# Nanobody design against a NifU C-terminal domain protein

The target is the NIF system FeS cluster assembly NifU C-terminal domain-containing protein from unclassified Chloroflexota.

Target sequence: MEDRVEKIIDKVRPAFGVNIVELVTIRDGVVEVRVIPSACAAGISQETVLLLLEEQIKEEMPEIKEVVAVEA

Starting nanobody, numbered sequentially along the chain: QVQLQESGGGSVQAGGSLRLSCVASGSLSSLNMVDWYRQAPGKQRELVAGIFRSGTLHYGDFVKGRFTISRDNAKNTVYLQMDSLKPEDTAVYYCAALLVPRDELGEMYWGHGTQVTVSS

The predicted pose of the binder on its target:
């Protein structure tokens, strides 16, 4: 399960801008990620990153309920 | 390759309305996500609204029901209806799209931006 999620993250990574996304865990249909923002003005917002991941993951893994960020 | 062209920006008084358009080259239905972003001078770029290929909509918190995103796939166009505009909405508005080819890395495409100016 985690391997599939990591592959999806890699596929859509260009849409993260300069944000770094790390998979933390998957529990009860919730994917927890860490989003490390950059001060670079060209970056995409953390909110958009989470929504994008949720949409893409749900397309391939309909059992996933949501994607949330956790603190570093 | 996807090209995006924004239009509909301009100057309005506070409380006014504007409708932005983003026309995409190729088929809009093939894009995984189309978003509107804005950036005011000295501020970070922020999400305004977006629409996923599924039709799911999302909005930035500051929108508070004042803006509406919609899509017309036949015209390859995404719209942003902006109502009850405030001086704080003054920014350059950008259209952005994500295309994720099958079994390949996705690519983000950005328009050139359109200026929106709201005077008090």
């Amino acid at each position: 399960m985690e391997d599939r999620v990591e592959k999806i993250i890699d596929k859509v990574r260009p849409a993260f801008g300069v944000n770094i996304v790390e998979l933390v865990t998957i529990r009860d249909g919730v994917v927890e990620v860490r989003v490390i923002p950059s001060a670079c003005a060209a970056g995409i917002s953390q909110e958009t990153v989470l929504l994008l991941l949720e949409e893409q993951i749900k397309e391939e893994m309909p059992e996933i309920k949501e994607v949330v960020a956790v603190e570093a | 390759q996807v090209q995006l062209q924004e239009s509909g920006g301009g100057s309005v008084q506070a409380g006014g309305s504007l409708r932005l358009s983003c026309v995409a080259s190729g088929s809009l239905s093939s894009l995984n996500m189309v978003d509107w972003y804005r950036q005011a001078p000295g501020k970070q770029r922020e999400l305004v609204a977006g629409i996923f290929r599924s039709g799911t909509l999302h909005y930035g918190d500051f929108v508070k029901g004042r803006f509406t995103i919609s899509r017309d796939n036949a015209k390859n166009t995404v719209y942003l209806q902006m109502d009850s505009l405030k001086p704080e909405d003054t920014a350059v508005y950008y259209c952005a799209a994500l295309l994720v080819p099958r079994d390949e890395l996705g690519e983000m495409y950005w328009g050139h931006g359109t200026q929106v100016t709201v005077s008090s």

All structures and binding effects described here are computed predictions, not measurements.

## CDR3 and CDR2 on the target's helices

The first variant carries Glu104Leu and Gly106Arg; relative to the starting baseline, predicted binding deteriorates sharply. Binder Gly106 originally makes a backbone-to-backbone hydrogen bond with target Lys11, which Glu104 only grazes. The variant cannot be placed reliably on the target. Arginine may crowd that close backbone approach, though neither substitution is tested alone.

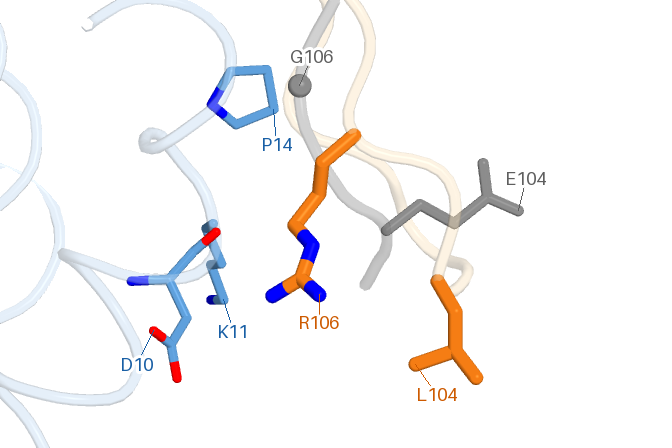
Gly106Arg and Glu104Leu near target Asp10, Lys11 and Pro14, with old side chains gray, new ones orange and target residues blue. Only one of the repeated predictions is pictured each time, with dashes for its possible hydrogen bonds; the text counts only contacts that most of the models share.

If Thr56Arg and Leu98Phe are introduced, the predicted verdict is improvement. Binder position 56 trades a hydrogen bond to target Glu55 for salt bridges with Glu54 and Glu55. Phe98 keeps leucine's contacts with target Ala15 and Leu52 and adds Val12 and Pro14, while binder Leu105 settles against Lys11 and Pro14. Charge pairing and fuller nonpolar packing may both help, and both substitutions enter the baseline.

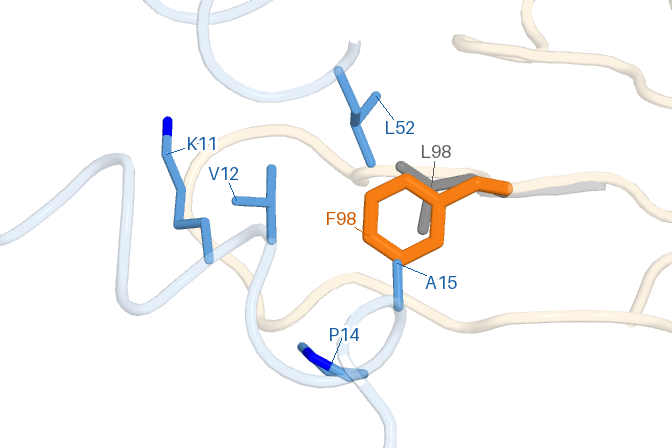
Leu98Phe among target Lys11, Val12, Pro14, Ala15 and Leu52.

When you put Phe52His, Phe98Tyr and Leu105Trp into the binder, predicted affinity roughly holds. Tyr98 leaves target Val12, Pro14 and Ala15 for Ile44 and Thr48, His52 loses target Leu52, and Trp105 keeps only Pro14. Hydrogen bonds to target Glu55 and Gln56 disappear as one to Thr48 forms. Gains and losses seem to cancel, and the baseline stays.

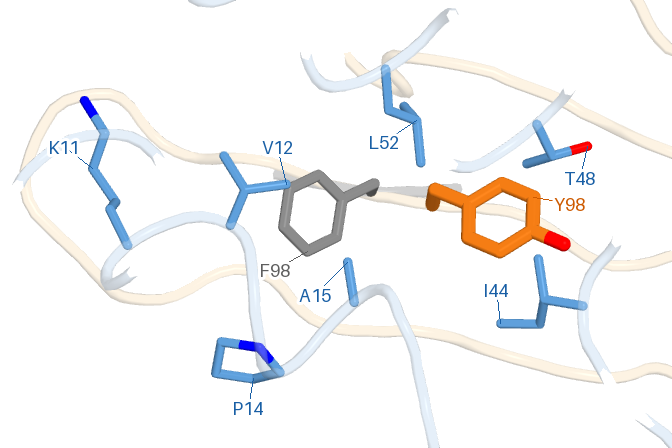
Phe98Tyr with target Val12, Pro14, Ala15, Ile44, Thr48 and Leu52.

Honestly, the Arg56Val, Val100Asp and Leu105Tyr variant looks like a long step backward in the predictions. No dependable pose emerges. Valine cannot keep the salt bridges to target Glu54 and Glu55, and aspartate puts a charge where binder Val100 rests against target Lys11. Either could hurt, as could the bulkier tyrosine.

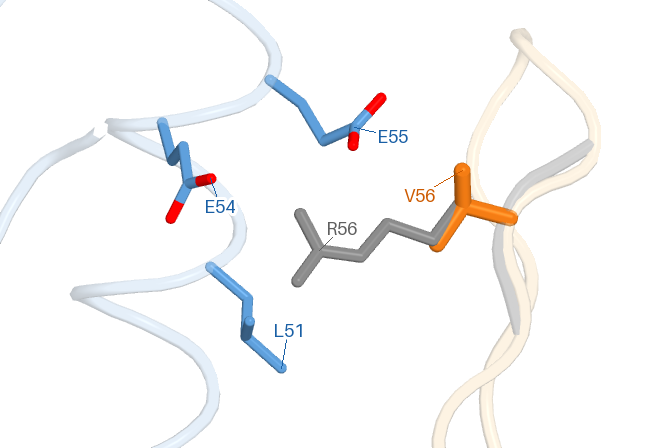
Arg56Val, laid onto the baseline pose, beside target Leu51, Glu54 and Glu55.

## Around target Leu51 and Pro14

Next come His58Phe and Arg102Gly; relative to the baseline, predicted binding deteriorates. Phe58 adds target Thr48 to histidine's Leu51 contact, and binder position 102 has no stable partner either way. Elsewhere, binder Arg56 and Val100 lose their packing against target Glu55 and Lys11, respectively, which may outweigh the gain.

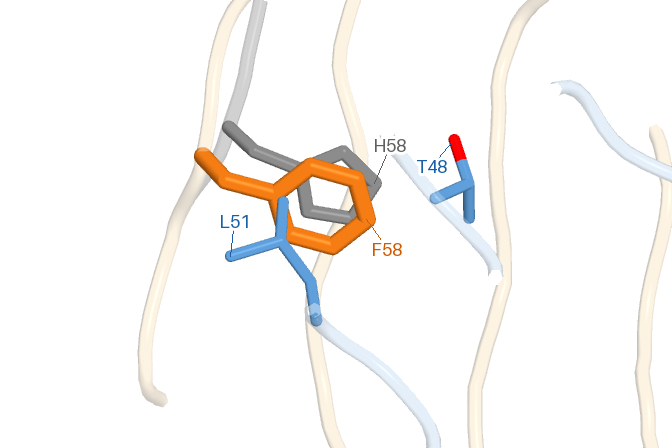
His58Phe beside target Thr48 and Leu51.

If Leu105Tyr and Gly106Asn are introduced, the computed verdict is severe impairment. In the baseline, these binder positions cover target Lys11 and Pro14 and bond to the Lys11 backbone; the variant finds no convincing placement. Losing glycine is again a plausible cause, but Leu105Tyr also appears in an earlier poor variant, so the blame is unresolved.

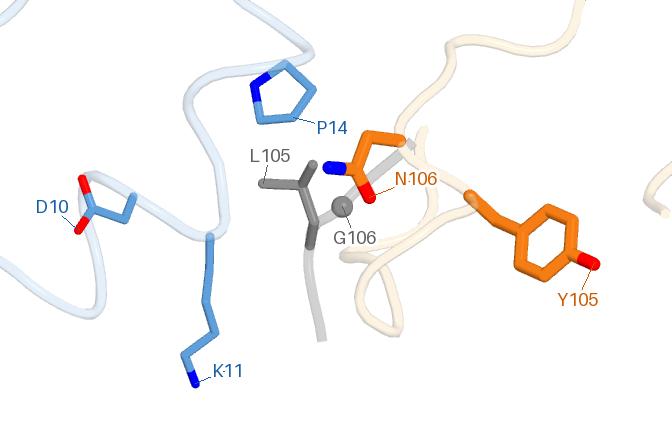
Gly106Asn and Leu105Tyr near target Asp10, Lys11 and Pro14.

When you put Asp35Gly, Phe52Leu and Ser54Pro into the binder, expected affinity falls. Proline lacks the hydroxyl that lets Ser54 bond to target Glu55, and the smaller residue at binder position 52 no longer reaches target Leu52. Binder position 35 has no lasting contact before or after. The pose also shifts, so the cost may extend beyond these local losses.

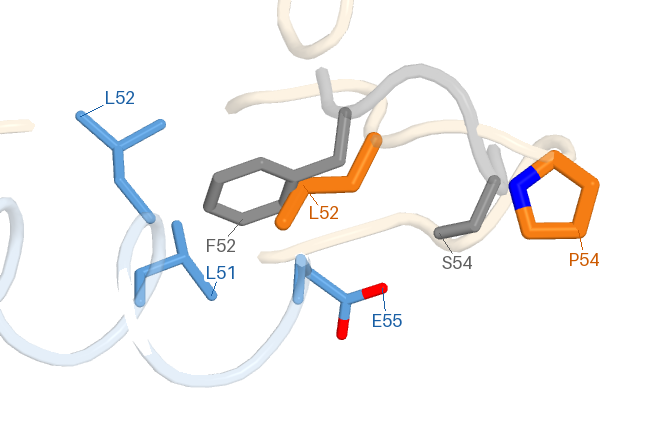
Phe52Leu and Ser54Pro facing target Leu51, Leu52 and Glu55.

The Phe98Lys and Glu104Arg variant frankly looks like a major predicted setback. Its bound position is too uncertain to interpret. Baseline Phe98 lies on target Val12, Pro14, Ala15 and Leu52, a nonpolar patch likely to resist a buried charge. Arginine at binder position 104 might also repel target Lys11.

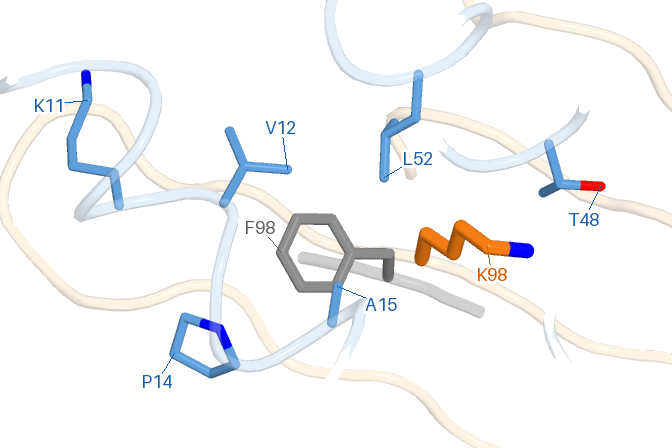
Phe98Lys with target Lys11, Val12, Pro14, Ala15, Thr48 and Leu52.

## Target Gln56 and its neighbors

The next pair is Val100Ile and Arg102Gly; against the baseline, modelled binding improves. With one more carbon, Ile100 keeps target Lys11 and also reaches Gln56. Gly102 only brushes Lys11, but binder Asp103 gains a salt bridge to it, perhaps because the loop is freer or less positive. Both substitutions are carried forward, with their separate contributions unknown.

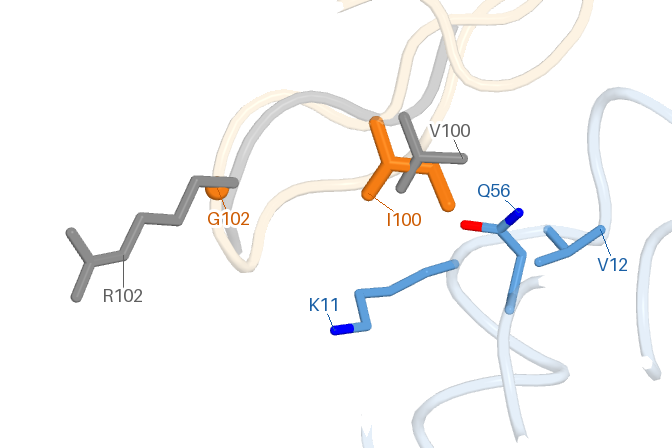
Val100Ile and Arg102Gly near target Lys11, Val12 and Gln56.

If Asn32Phe and His58Phe are introduced, the prediction is impaired binding. Phe32 gives up asparagine's hydrogen bond to target Gln56 and lies across Leu52, Glu55 and Gln56. Phe58 keeps target Thr48 but loses Leu51, and binder Phe98 slips off target Leu52. Here the added packing apparently fails to repay those losses.

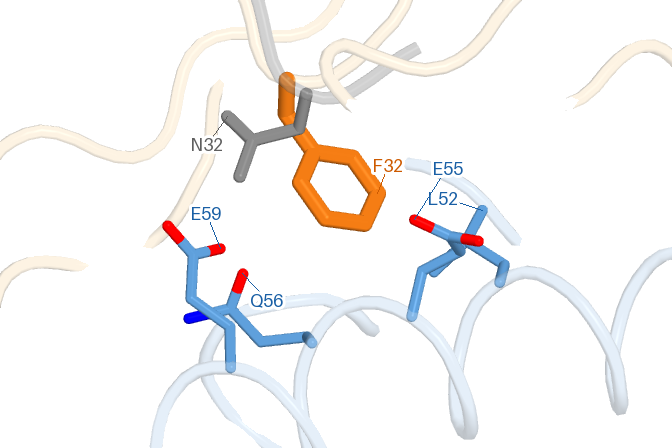
Asn32Phe beside target Leu52, Glu55, Gln56 and Glu59.

When you put Phe52Val and Leu57Thr into the binder, computed affinity falls. Valine retains target Leu51 and Glu55 but not Leu52, while Thr57 merely skims Leu51, replacing a residue with no regular contact. Binder Asn32 also stops packing against target Gln56. Thinner coverage of this helix may be responsible, despite new contacts from binder Leu47 and Arg56.

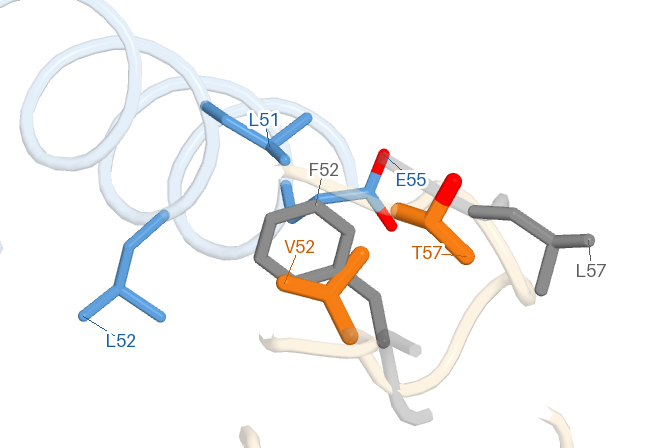
Phe52Val and Leu57Thr facing target Leu51, Leu52 and Glu55.

## CDR3 around target Lys11

Honestly, the Leu99Arg and Leu105Lys variant looks like a wash for predicted binding. Binder position 99 has no consistent target contact in either form, and Lys105 keeps target Pro14 while releasing Lys11. These positions appear to tolerate charge, possibly because it can stay in water. Neither substitution is adopted here.

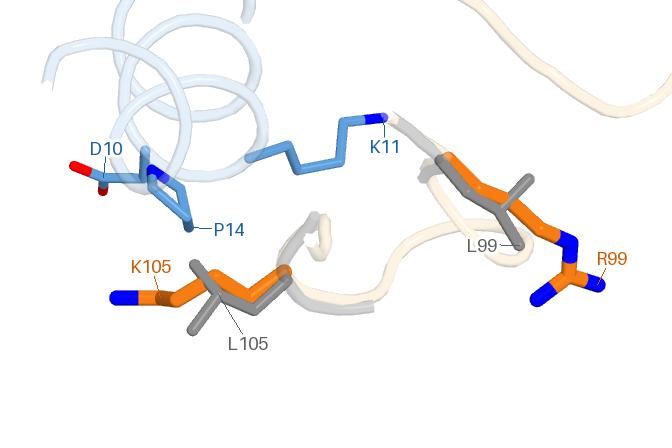
Leu105Lys and Leu99Arg with target Asp10, Lys11 and Pro14.

Next are Ser54Tyr and Asp103Tyr; relative to the baseline, predicted binding deteriorates greatly. Tyr54 rests on target Glu59 instead of hydrogen bonding to Glu55, and Tyr103 replaces the salt bridge to target Lys11 with a glancing touch. Aromatic bulk seems a poor exchange for these polar pairings, though their individual costs cannot be separated.

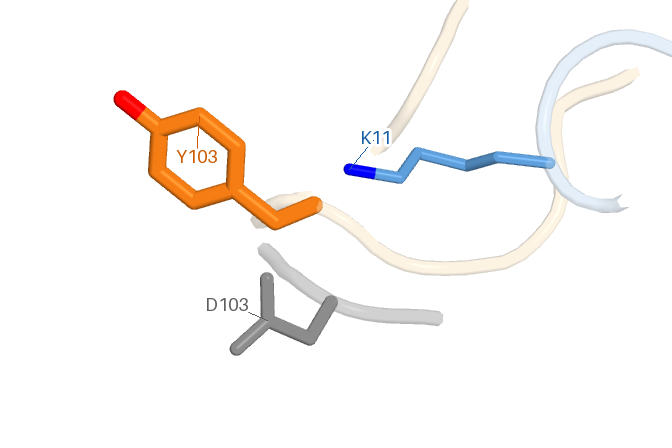
Asp103Tyr beside target Lys11.

If Phe98Ser, Ile100Gln and Gly106Thr are introduced, the expected verdict is heavy impairment. The variant has no trustworthy pose. Polar side chains replace the nonpolar ones covering the target's Pro14 patch, Lys11 and Gln56, and a branched residue replaces the glycine bonded to Lys11. Any of these could unseat CDR3.

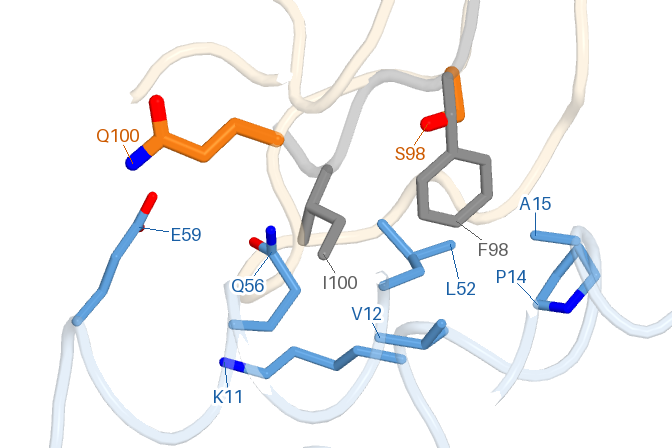
Phe98Ser and Ile100Gln, laid onto the baseline pose, with target Lys11, Val12, Pro14, Ala15, Leu52 and Gln56.

When you put Glu104Tyr and Gly106Trp into the binder, predicted affinity falls steeply. Tyr104 stays peripheral, while Trp106 reaches target Ala15, Phe16, Ile44 and Leu52. However, the backbone bond to target Lys11 is gone, and binder Asn32 loses its hold on target Gln56. Broad new packing apparently cannot replace the close fit that glycine allows.

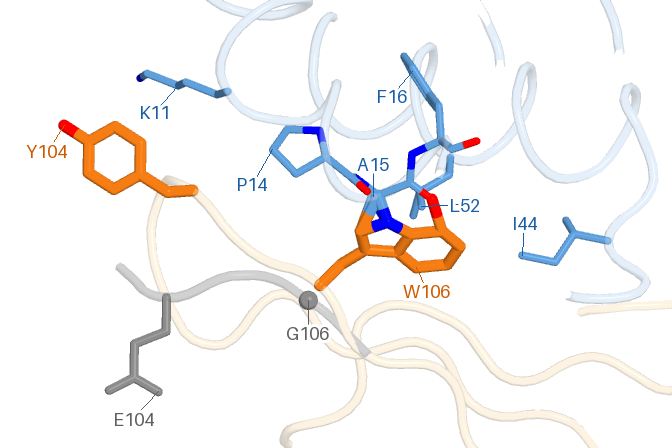
Gly106Trp and Glu104Tyr, with the old binder laid onto the new pose, near target Lys11, Pro14, Ala15, Phe16, Ile44 and Leu52.

## CDR1 and CDR2 along target Thr48 to Gln56

The Asn32Phe, Phe52Val and Leu105Lys variant honestly looks like an improvement in predicted binding. Phe32 spreads over target Leu52, Glu55 and Gln56 at the cost of a hydrogen bond, Val52 releases target Leu52, and Lys105 retains only Pro14. Binder Leu47, in the framework, gains a backbone bond to target Ala42 and packing against Ile44, and Ser54 adds a backbone bond to target Glu55.

All three substitutions join the baseline, although each appears earlier in a variant that is not kept. Perhaps shrinking binder position 52 complements the new ring at 32, but no variant isolates that pairing.

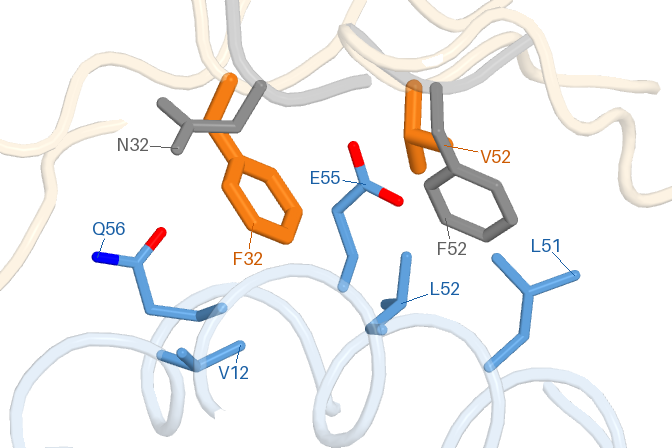
Phe52Val and Asn32Phe with target Val12, Leu51, Leu52, Glu55 and Gln56.

The next pair is Leu57Thr and His58Phe; relative to the baseline, computed binding improves. Binder position 57 only grazes target Leu51 before and after. His58 touches just target Thr48, whereas Phe58 spans Thr48, Leu51 and Leu52, a largely nonpolar surface suited to its ring. Both substitutions are kept. The earlier, weaker Phe58 variants still have binder Phe52, so Val52 may provide needed room, though Thr57 could also contribute.

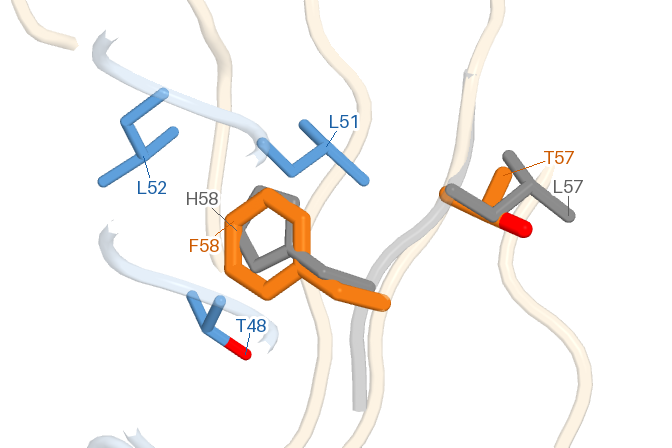
His58Phe and Leu57Thr beside target Thr48, Leu51 and Leu52.

## The whole interface

This variant is the best overall, with a confidently modelled interface and far better predicted binding than the start. It carries Asn32Phe, Phe52Val, Thr56Arg, Leu57Thr, His58Phe, Leu98Phe, Val100Ile, Arg102Gly and Leu105Lys.

Final sequence: QVQLQESGGGSVQAGGSLRLSCVASGSLSSLFMVDWYRQAPGKQRELVAGIVRSGRTFYGDFVKGRFTISRDNAKNTVYLQMDSLKPEDTAVYYCAAFLIPGDEKGEMYWGHGTQVTVSS

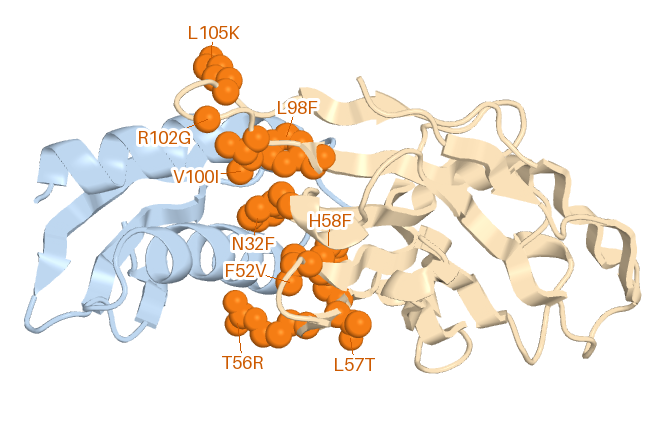
The final complex, with the target pale blue, the binder pale orange and side chains that differ from the start as orange spheres.

Around target Lys11 to Ala15, the predictions favor a close-fitting CDR3. That means a nonpolar ring at binder position 98 on target Val12, Pro14 and Ala15, and a branched nonpolar residue at 100 between target Lys11 and Gln56. Binder Asp103 pairs with the charge of Lys11, while glycines at 102 and 106 bond to that residue through their backbones.

Along target Thr48 to Gln56, they favor phenylalanines at binder positions 32 and 58 together with the smaller Val52. The target's acidic edge suits a small hydrogen-bonding residue at binder position 54 for Glu55, and arginine at 56 for Glu54.

The predictions disfavor every variant that replaces binder Gly106, puts lysine or serine at 98, makes 100 polar, places tyrosine at 105, or replaces Ser54 or Asp103, although each of these changes comes with others. They also favor judging binder positions 32, 52 and 58 as a group, since the same side chains appear in both weaker and stronger predicted binders.